Researcher: This site asks a binder to cover exposed hydrophobic side chains while also satisfying the backbone groups, histidines and acids around them. The target is 6-carboxy-5,6,7,8-tetrahydropterin synthase from Actinomycetes, possibly one domain of it.

Target sequence: MTHSVTVRHNFETAHRLPHLPGKCTSLHGHSWWTEVTVEAPKLAAGLVVEFGPFKRALRQWIDTHLDHGVMLGPNDPLLPVLRSFDCKAYEVTGWPTVENVAALLADMAAGVLRDLVRAPGARVTRVHLAETHVNAATWIAS

Starting minibinder, 76 residues: GDDDDDLSDEELEERGRRRGMMAFADNLHRAAEKNPERLGWSEEVMQEARRIFAGAEEDPEAAVEKALALLIKHAQ

Backbone model:
Amino acid sequence: MTHSVTVRHNFETAHRLPHLPGKCTSLHGHSWWTEVTVEAPKLAAGLVVEFGPFKRALRQWIDTHLDHGVMLGPNDPLLPVLRSFDCKAYEVTGWPTVENVAALLADMAAGVLRDLVRAPGARVTRVHLAETHVNAATWIAS
Amino acid sequence: GDDDDDLSDEELEERGRRRGMMAFADNLHRAAEKNPERLGWSEEVMQEARRIFAGAEEDPEAAVEKALALLIKHAQ
């Protein structure tokens, strides 16, 4: 048997994918929604992880690094320009595709989870990231 | 809310794009106001930036495009 809990967060963030044709080459924004799922084989005190501390840590990371900012690839020439401004710009390894950002959020959430009281064997198993109501990527743990 | 339930997928996508770009425009605006000496911006360039950001609510994509062009021109 496995138990799971899921939390949701949004962020308002721009990105661009200059390696692709069409609208994606120009900077554009979305209202993003992410769902992060943690699973455990057994509960501790009836919980996988407390929602409050987990949600607050995820919110803080997103507010610091993504929300109201821009996601760019490592060699995007906008990065040094925006950094000279102290503007919020997050460098995503690879291109900031929905798939790569979902994986970034999974890695971040795993780091957050390691620092929290949690059930034995609790781990991040799924991140769903919607860039629109109709377009999303899902990262699933191996 | 209730108004979101009546919107088409295309309208919801456009609203999301607008919100995402408006949020970034606000970030650029705050950053520009915070660090004018680092940018080398004169009062005239600051006034141009203010005009650009004043238009952001109507067309946030155009505002961001113009603001980045101004940044690039005057950051060198």

How do the two meet?

Modeller: Every structure and outcome here is a model's prediction rather than a measurement. The binder's helix 1 runs from the target's T132, H133 and V134, past its E12 and H68, to its F85. Midway, binder F24 sits among target A14, L27, G69, V70 and L82. Helix 3 covers target L78, V81 and F85.

Researcher: With that design as the current lead, what do A23L, N35I and L39M do in helix 1?

Modeller: They are predicted to destabilize the complex strongly. L23 keeps alanine's contacts with target E12 and H68, I35 rests more fully on target F85, and M39 stays against that ring. Binder R19 gains a salt bridge to target E12, but N27 fits less closely against target H68. Leucine may crowd this polar spot, though its effect is not isolated.

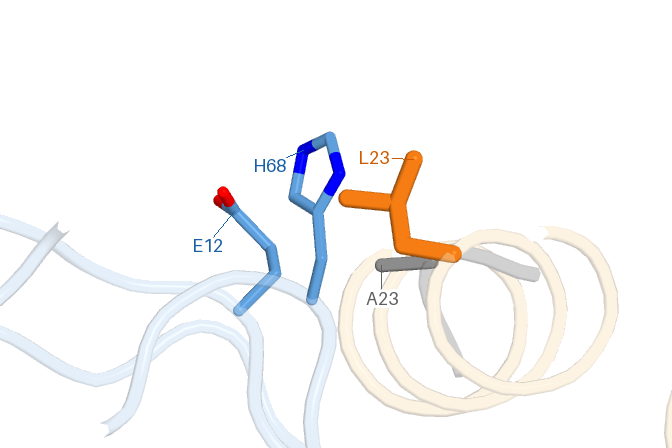
A23L beside target E12 and H68, with the old side chain gray, the new one orange and target residues blue. Here and below, any dashes link polar atoms that lie close in one sampled model; the description keeps to bonds found in a majority of the models.

Researcher: What about N27V in helix 1 with L68W in helix 3?

Modeller: The pair is computed to be highly unfavorable. N27 hydrogen-bonds to the backbone of target H68 and K88, whereas valine offers only nonpolar contact with target H68 and C87. W68 reaches beyond target L78 to V81 and L82, but that coverage apparently cannot make up for the missing bonds.

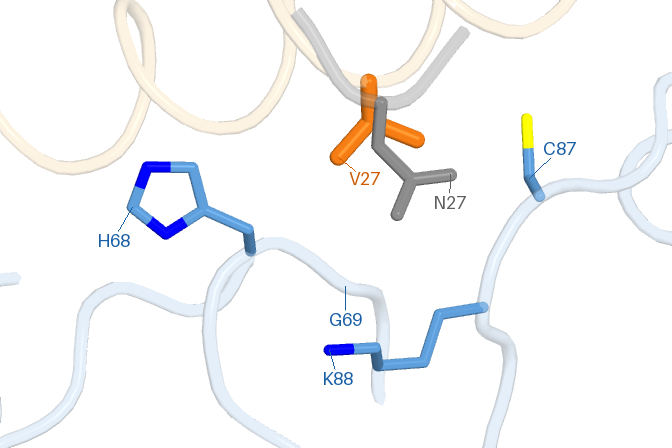
N27V with target H68, G69, C87 and K88.

Researcher: And L12Y, N27L and L68K?

Modeller: By the model, this variant is far less likely to bind. Y12 lies against target H133 as leucine does. The new leucine at 27 touches target H68, C87 and K88 without asparagine's hydrogen bonds, and K68 brings a positive charge near target R16. Both lost bonding and repulsion could contribute.

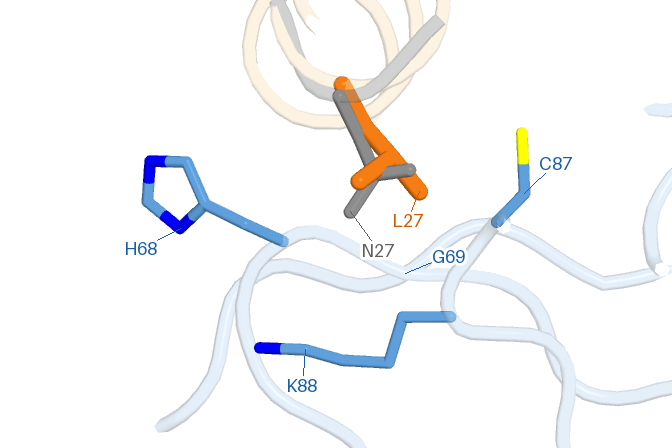
N27L near target H68, C87 and K88.

Researcher: How do D9I, G16T and F24Q fare, all in helix 1?

Modeller: They are predicted to destabilize the complex greatly. Q24 retains target A14 and L27 but gives up the ring's contacts with G69, V70 and L82, plausibly leaving a hydrophobic hollow underfilled. T16 touches target S31 but lacks glycine's backbone-to-backbone hydrogen bond to it, and I9 only grazes target V134.

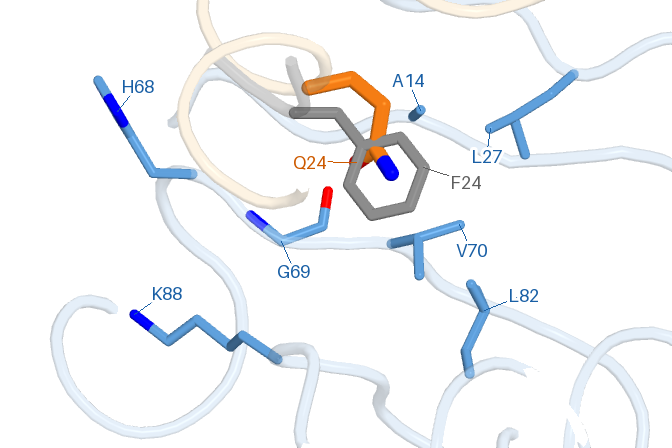
F24Q among target A14, L27, G69, V70 and L82.

Researcher: What follows from G20A, A23E and L68I?

Modeller: This step is computed to be strongly unfavorable. E23 hydrogen-bonds to target H68 but sits near the target acids E12 and D67, which probably repel it. A20 presses on target E12 and G29, where glycine hardly touches, and binder G16 loses its bond to target S31, suggesting a displaced helix. I68 keeps the contact with target L78.

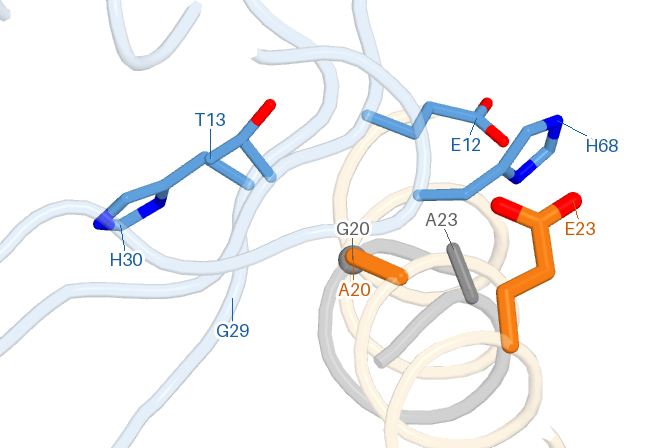
G20A and A23E with target E12, G29 and H68.

Researcher: Within helix 3, what about V64I, L71H and I72V?

Modeller: The variant is about as likely to bind, by the model, and the current lead stays. H71 keeps target F85 and trades contact with target V81 for a hydrogen bond to S84. I64 still only brushes target L27, and V72 loses contacts that are already faint. This edge seems to tolerate some polarity.

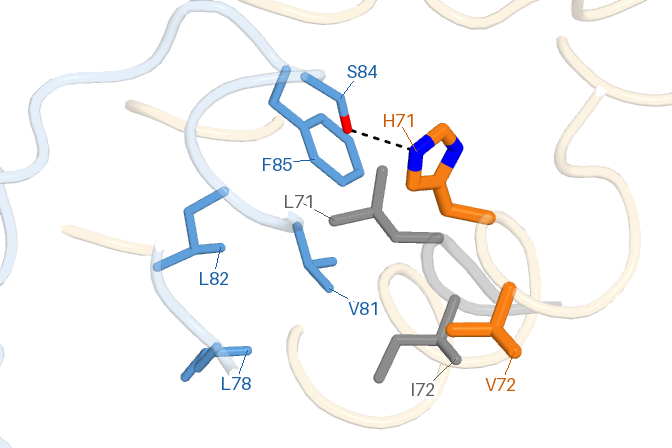
L71H and I72V facing target V81, S84 and F85.

Researcher: What happens with A23G, L39K and W41P?

Modeller: Binding becomes much less likely, by the model. L39 in helix 1 and W41 in the following loop both lean on target F85, and neither replacement holds a steady contact. G23 leaves target E12 and scarcely reaches H68. Reduced nonpolar coverage in both places is a reasonable explanation.

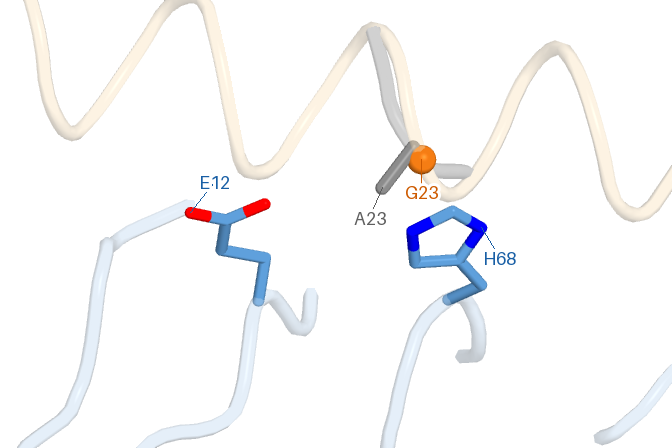
A23G beside target E12 and H68.

Researcher: And A23Q with R30H?

Modeller: That is computed to be unfavorable. Q23 keeps alanine's neighbors and adds a hydrogen bond to target H68, while binder H30 drops arginine's marginal contact with the same residue. The contacts do not clearly explain the decline.

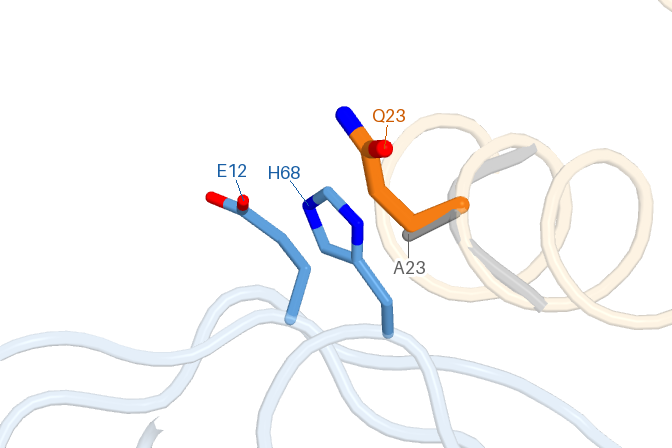
A23Q beside target E12 and H68.

Researcher: What do R19H, M21F and L39Y bring to helix 1?

Modeller: They are predicted to destabilize the complex. H19 largely withdraws from target E12, and F21 keeps methionine's contacts with target L27 and H28 but loses G29. Y39 adds hydrogen bonds to target S84 and D86, yet binder N27 loses its bond to target H68 and binder F24 leaves target L27. The central losses may outweigh the peripheral gains.

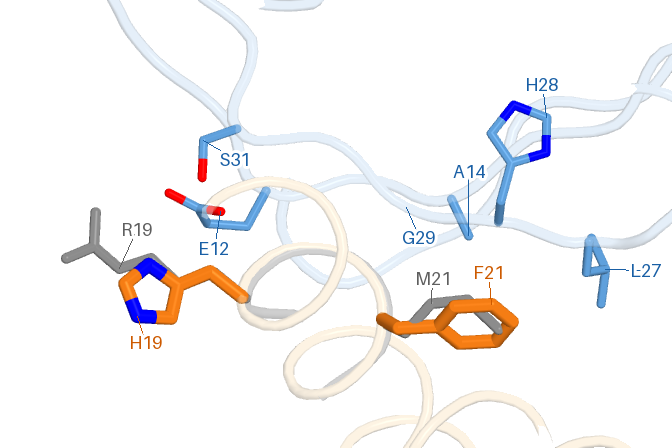
M21F and R19H with target E12, L27, H28 and G29.

Researcher: How about R19Q and M21L?

Modeller: The design is less likely to bind, by the model. Q19 only skims target E12 and S31, and L21 keeps target H28 while losing L27 and G29. Removing a positive charge beside an acid may matter, as may leucine's shorter reach.

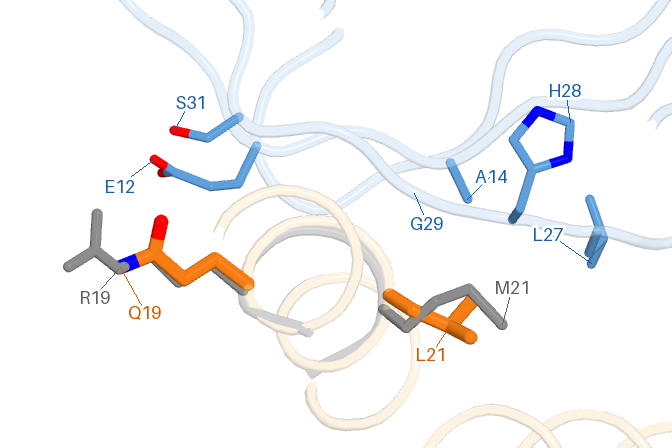
M21L and R19Q near target E12, H28, G29 and S31.

Researcher: And R19Y, M21G and A31K?

Modeller: The combination is computed to be very unfavorable. The model finds no reliable placement for this binder, so its contacts cannot be read. In the current lead, these positions meet target E12, the L27 to G29 stretch and F85 respectively, and any of the substitutions could be responsible.

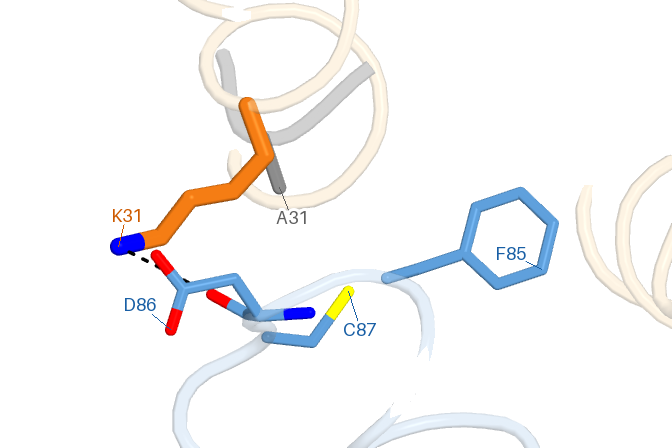
A31K with target F85, D86 and C87.

Researcher: What comes of R17E, A23L and I72V?

Modeller: This step is predicted to destabilize the complex. E17 still touches target G29 despite the charge reversal, and V72 loses its faint contacts. L23 remains against target E12 and H68, and binder N27 again fits less closely against that histidine. The recurrence suggests that leucine at 23 disturbs its neighbor one helical turn away.

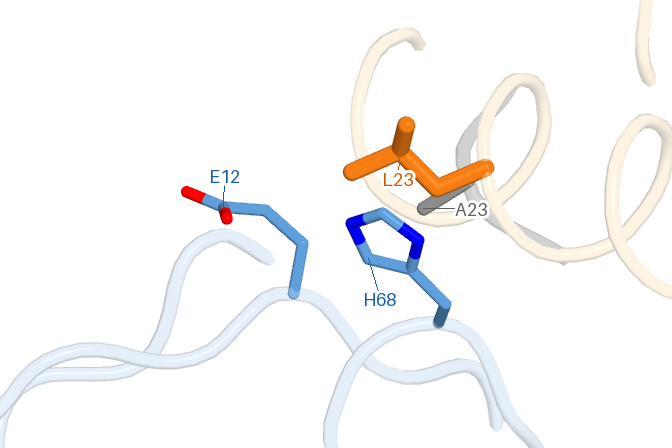
A23L next to target E12 and H68.

Researcher: What about D9Y, N35R and L68W?

Modeller: They make binding far less likely, by the model. Y9 adds target H133 to its contact with V134, W68 adds target L82 to L78, and R35 loses a light touch on target F85 and D86. These contacts do not account for so large a drop.

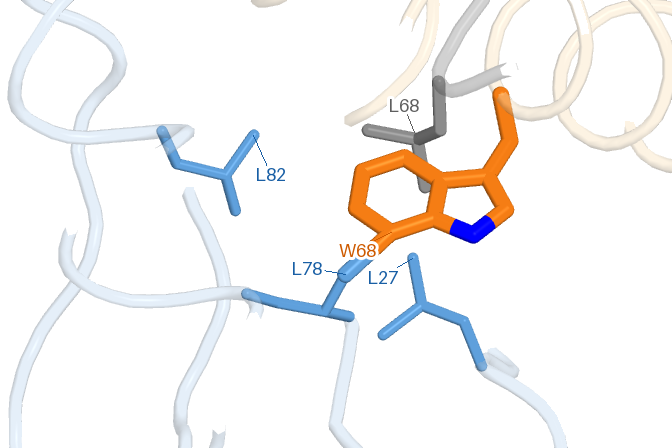
L68W with target L27, L78 and L82.

Researcher: How do D3S, E37K and E61T fare?

Modeller: They are computed to be favorable, and this variant becomes the current lead. The positions lie in the opening loop, helix 1 and helix 3, and none holds a steady target contact before or after. Elsewhere, binder R19 gains a salt bridge to target E12 and a hydrogen bond to target S31. A less negative binder may suit the site's acids, but that is an inference about the whole set.

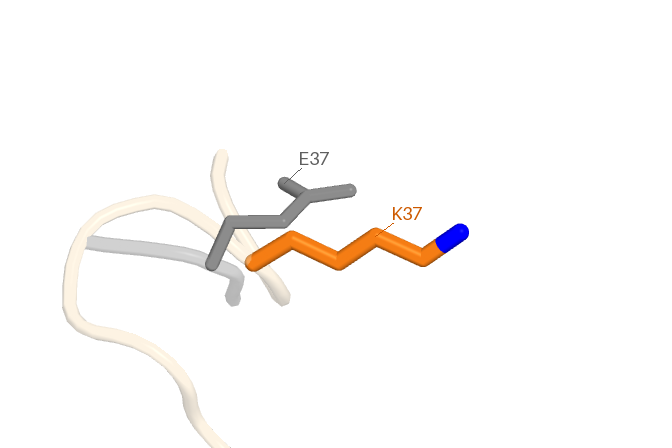
E37K, with no target residue close enough to be drawn.

Researcher: On that background, what do M21T and P36S do?

Modeller: They are predicted to stabilize the complex strongly, and both are carried into the current lead. T21 exchanges methionine's nonpolar contacts with target L27, H28 and G29 for a hydrogen bond to the G29 backbone. Binder R17 shifts from target G29 to H30, binder F24 adds target C87, and binder K34 forms a salt bridge with target D86. A short polar side chain may suit that stretch of backbone. S36 has no steady target contact, but replacing proline could relax helix 1, so neither substitution earns sole credit.

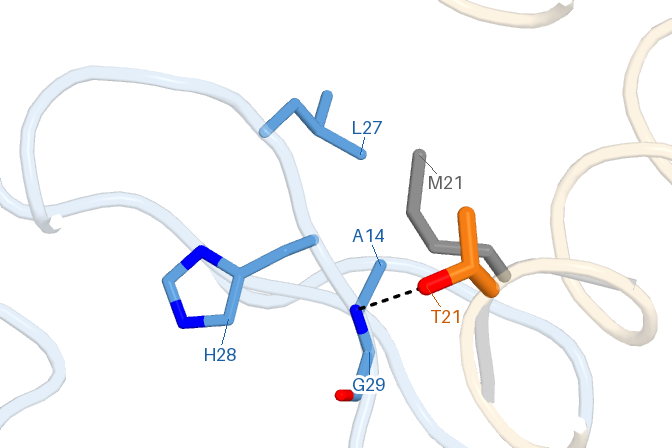
M21T with target A14, L27, H28 and G29.

Researcher: What about E13R with F24P?

Modeller: The pair is computed to be strongly unfavorable, and no dependable bound arrangement emerges. In the current lead, E13 hydrogen-bonds to target T132 and N135, while F24 fills the hydrophobic hollow. Arginine reverses the charge at 13, and proline both removes the ring and probably distorts the helix.

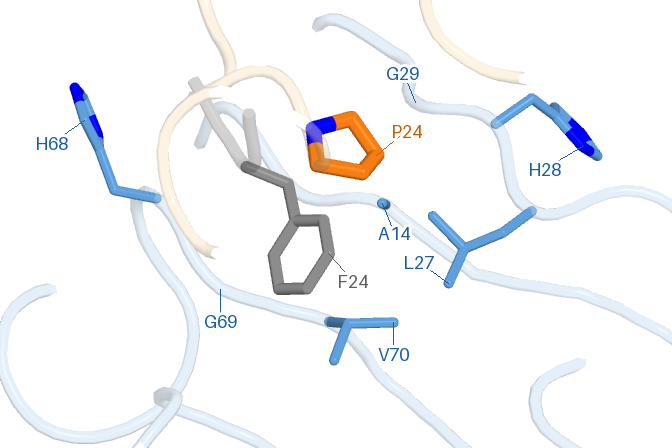
F24P laid onto the earlier design's pose, with target A14, L27, G69 and V70.

Researcher: And G20F with E65N?

Modeller: By the model, this variant is much less likely to bind. F20 meets target E12, G29, H30 and S31, but binder G16 loses its backbone bond to target S31, and binder R19 and A23 lose close contact with target E12. The ring seems to act as a wedge. In helix 3, N65 touches target S26 without glutamate's hydrogen bond.

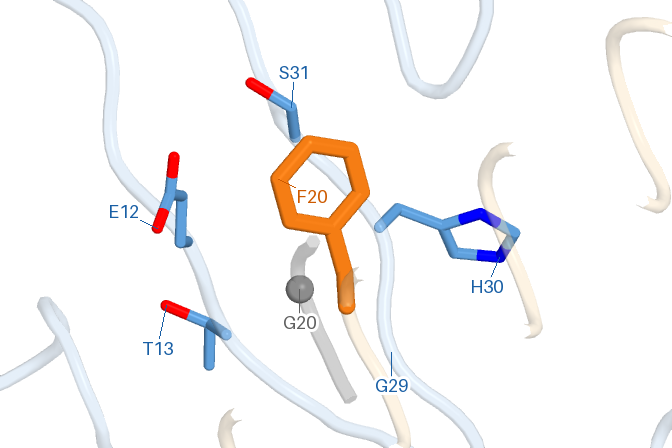
G20F with target E12, G29, H30 and S31.

Researcher: What do L12F, E13A and E65D change?

Modeller: They are computed to be roughly neutral, so the current lead stands. F12 stays on target H133, A13 touches target T132 but loses the hydrogen bonds to T132 and N135, and the shorter D65 loses its bond to target S26. Those bonds may add little, unless phenylalanine compensates.

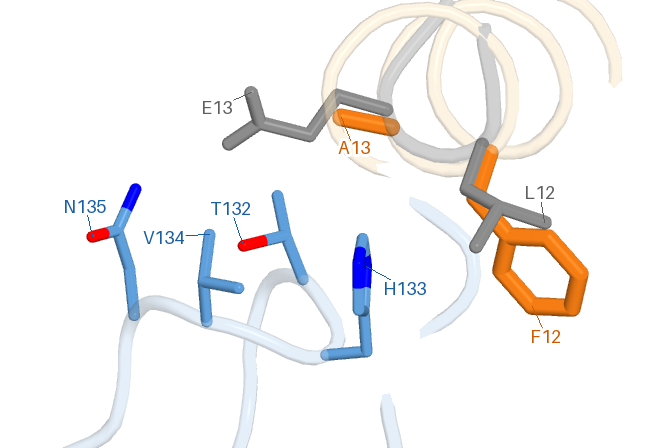
E13A and L12F with target T132, H133, V134 and N135.

Researcher: Which design is best overall?

Modeller: The one carrying D3S, M21T, P36S, E37K and E61T. By the model, it is far more likely to bind than the start, and its interface is predicted with confidence.

Final sequence: GDSDDDLSDEELEERGRRRGTMAFADNLHRAAEKNSKRLGWSEEVMQEARRIFAGAEEDPTAAVEKALALLIKHAQ

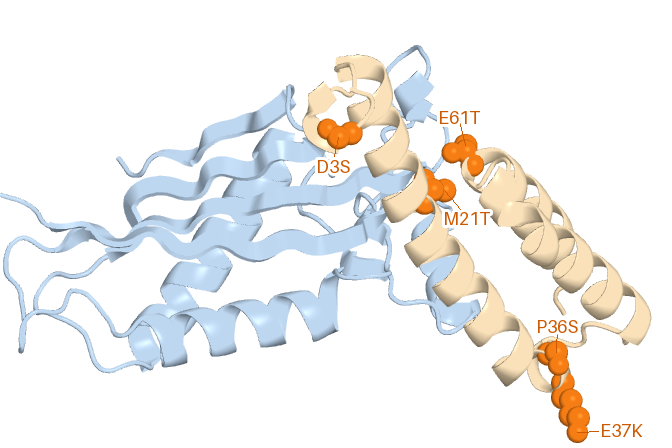
The whole final complex, with the target pale blue, the binder pale orange and side chains that differ from the start as orange spheres.

Researcher: What does this target want from a binder?

Modeller: The predictions favor a closely seated helix that bonds to the target's backbone, though grouped substitutions make each preference an inference. That means glycine at binder positions 16 and 20, alanine at 23, threonine at 21 for target G29, and asparagine at 27 for target H68 and K88. They also favor binder F24 in the hydrophobic hollow, L39 and W41 around target F85, and R19 beside target E12. Less negative surface charge and serine in place of proline at 36 may help, while positions 12, 13, 64, 65, 71 and 72 appear to allow some variation.

The predictions argue against bulk at 20, larger or acidic residues at 23, glutamine or proline at 24, and nonpolar replacements at 27. Extra contact alone does not improve predicted binding here, especially when it costs hydrogen bonds to the target's backbone.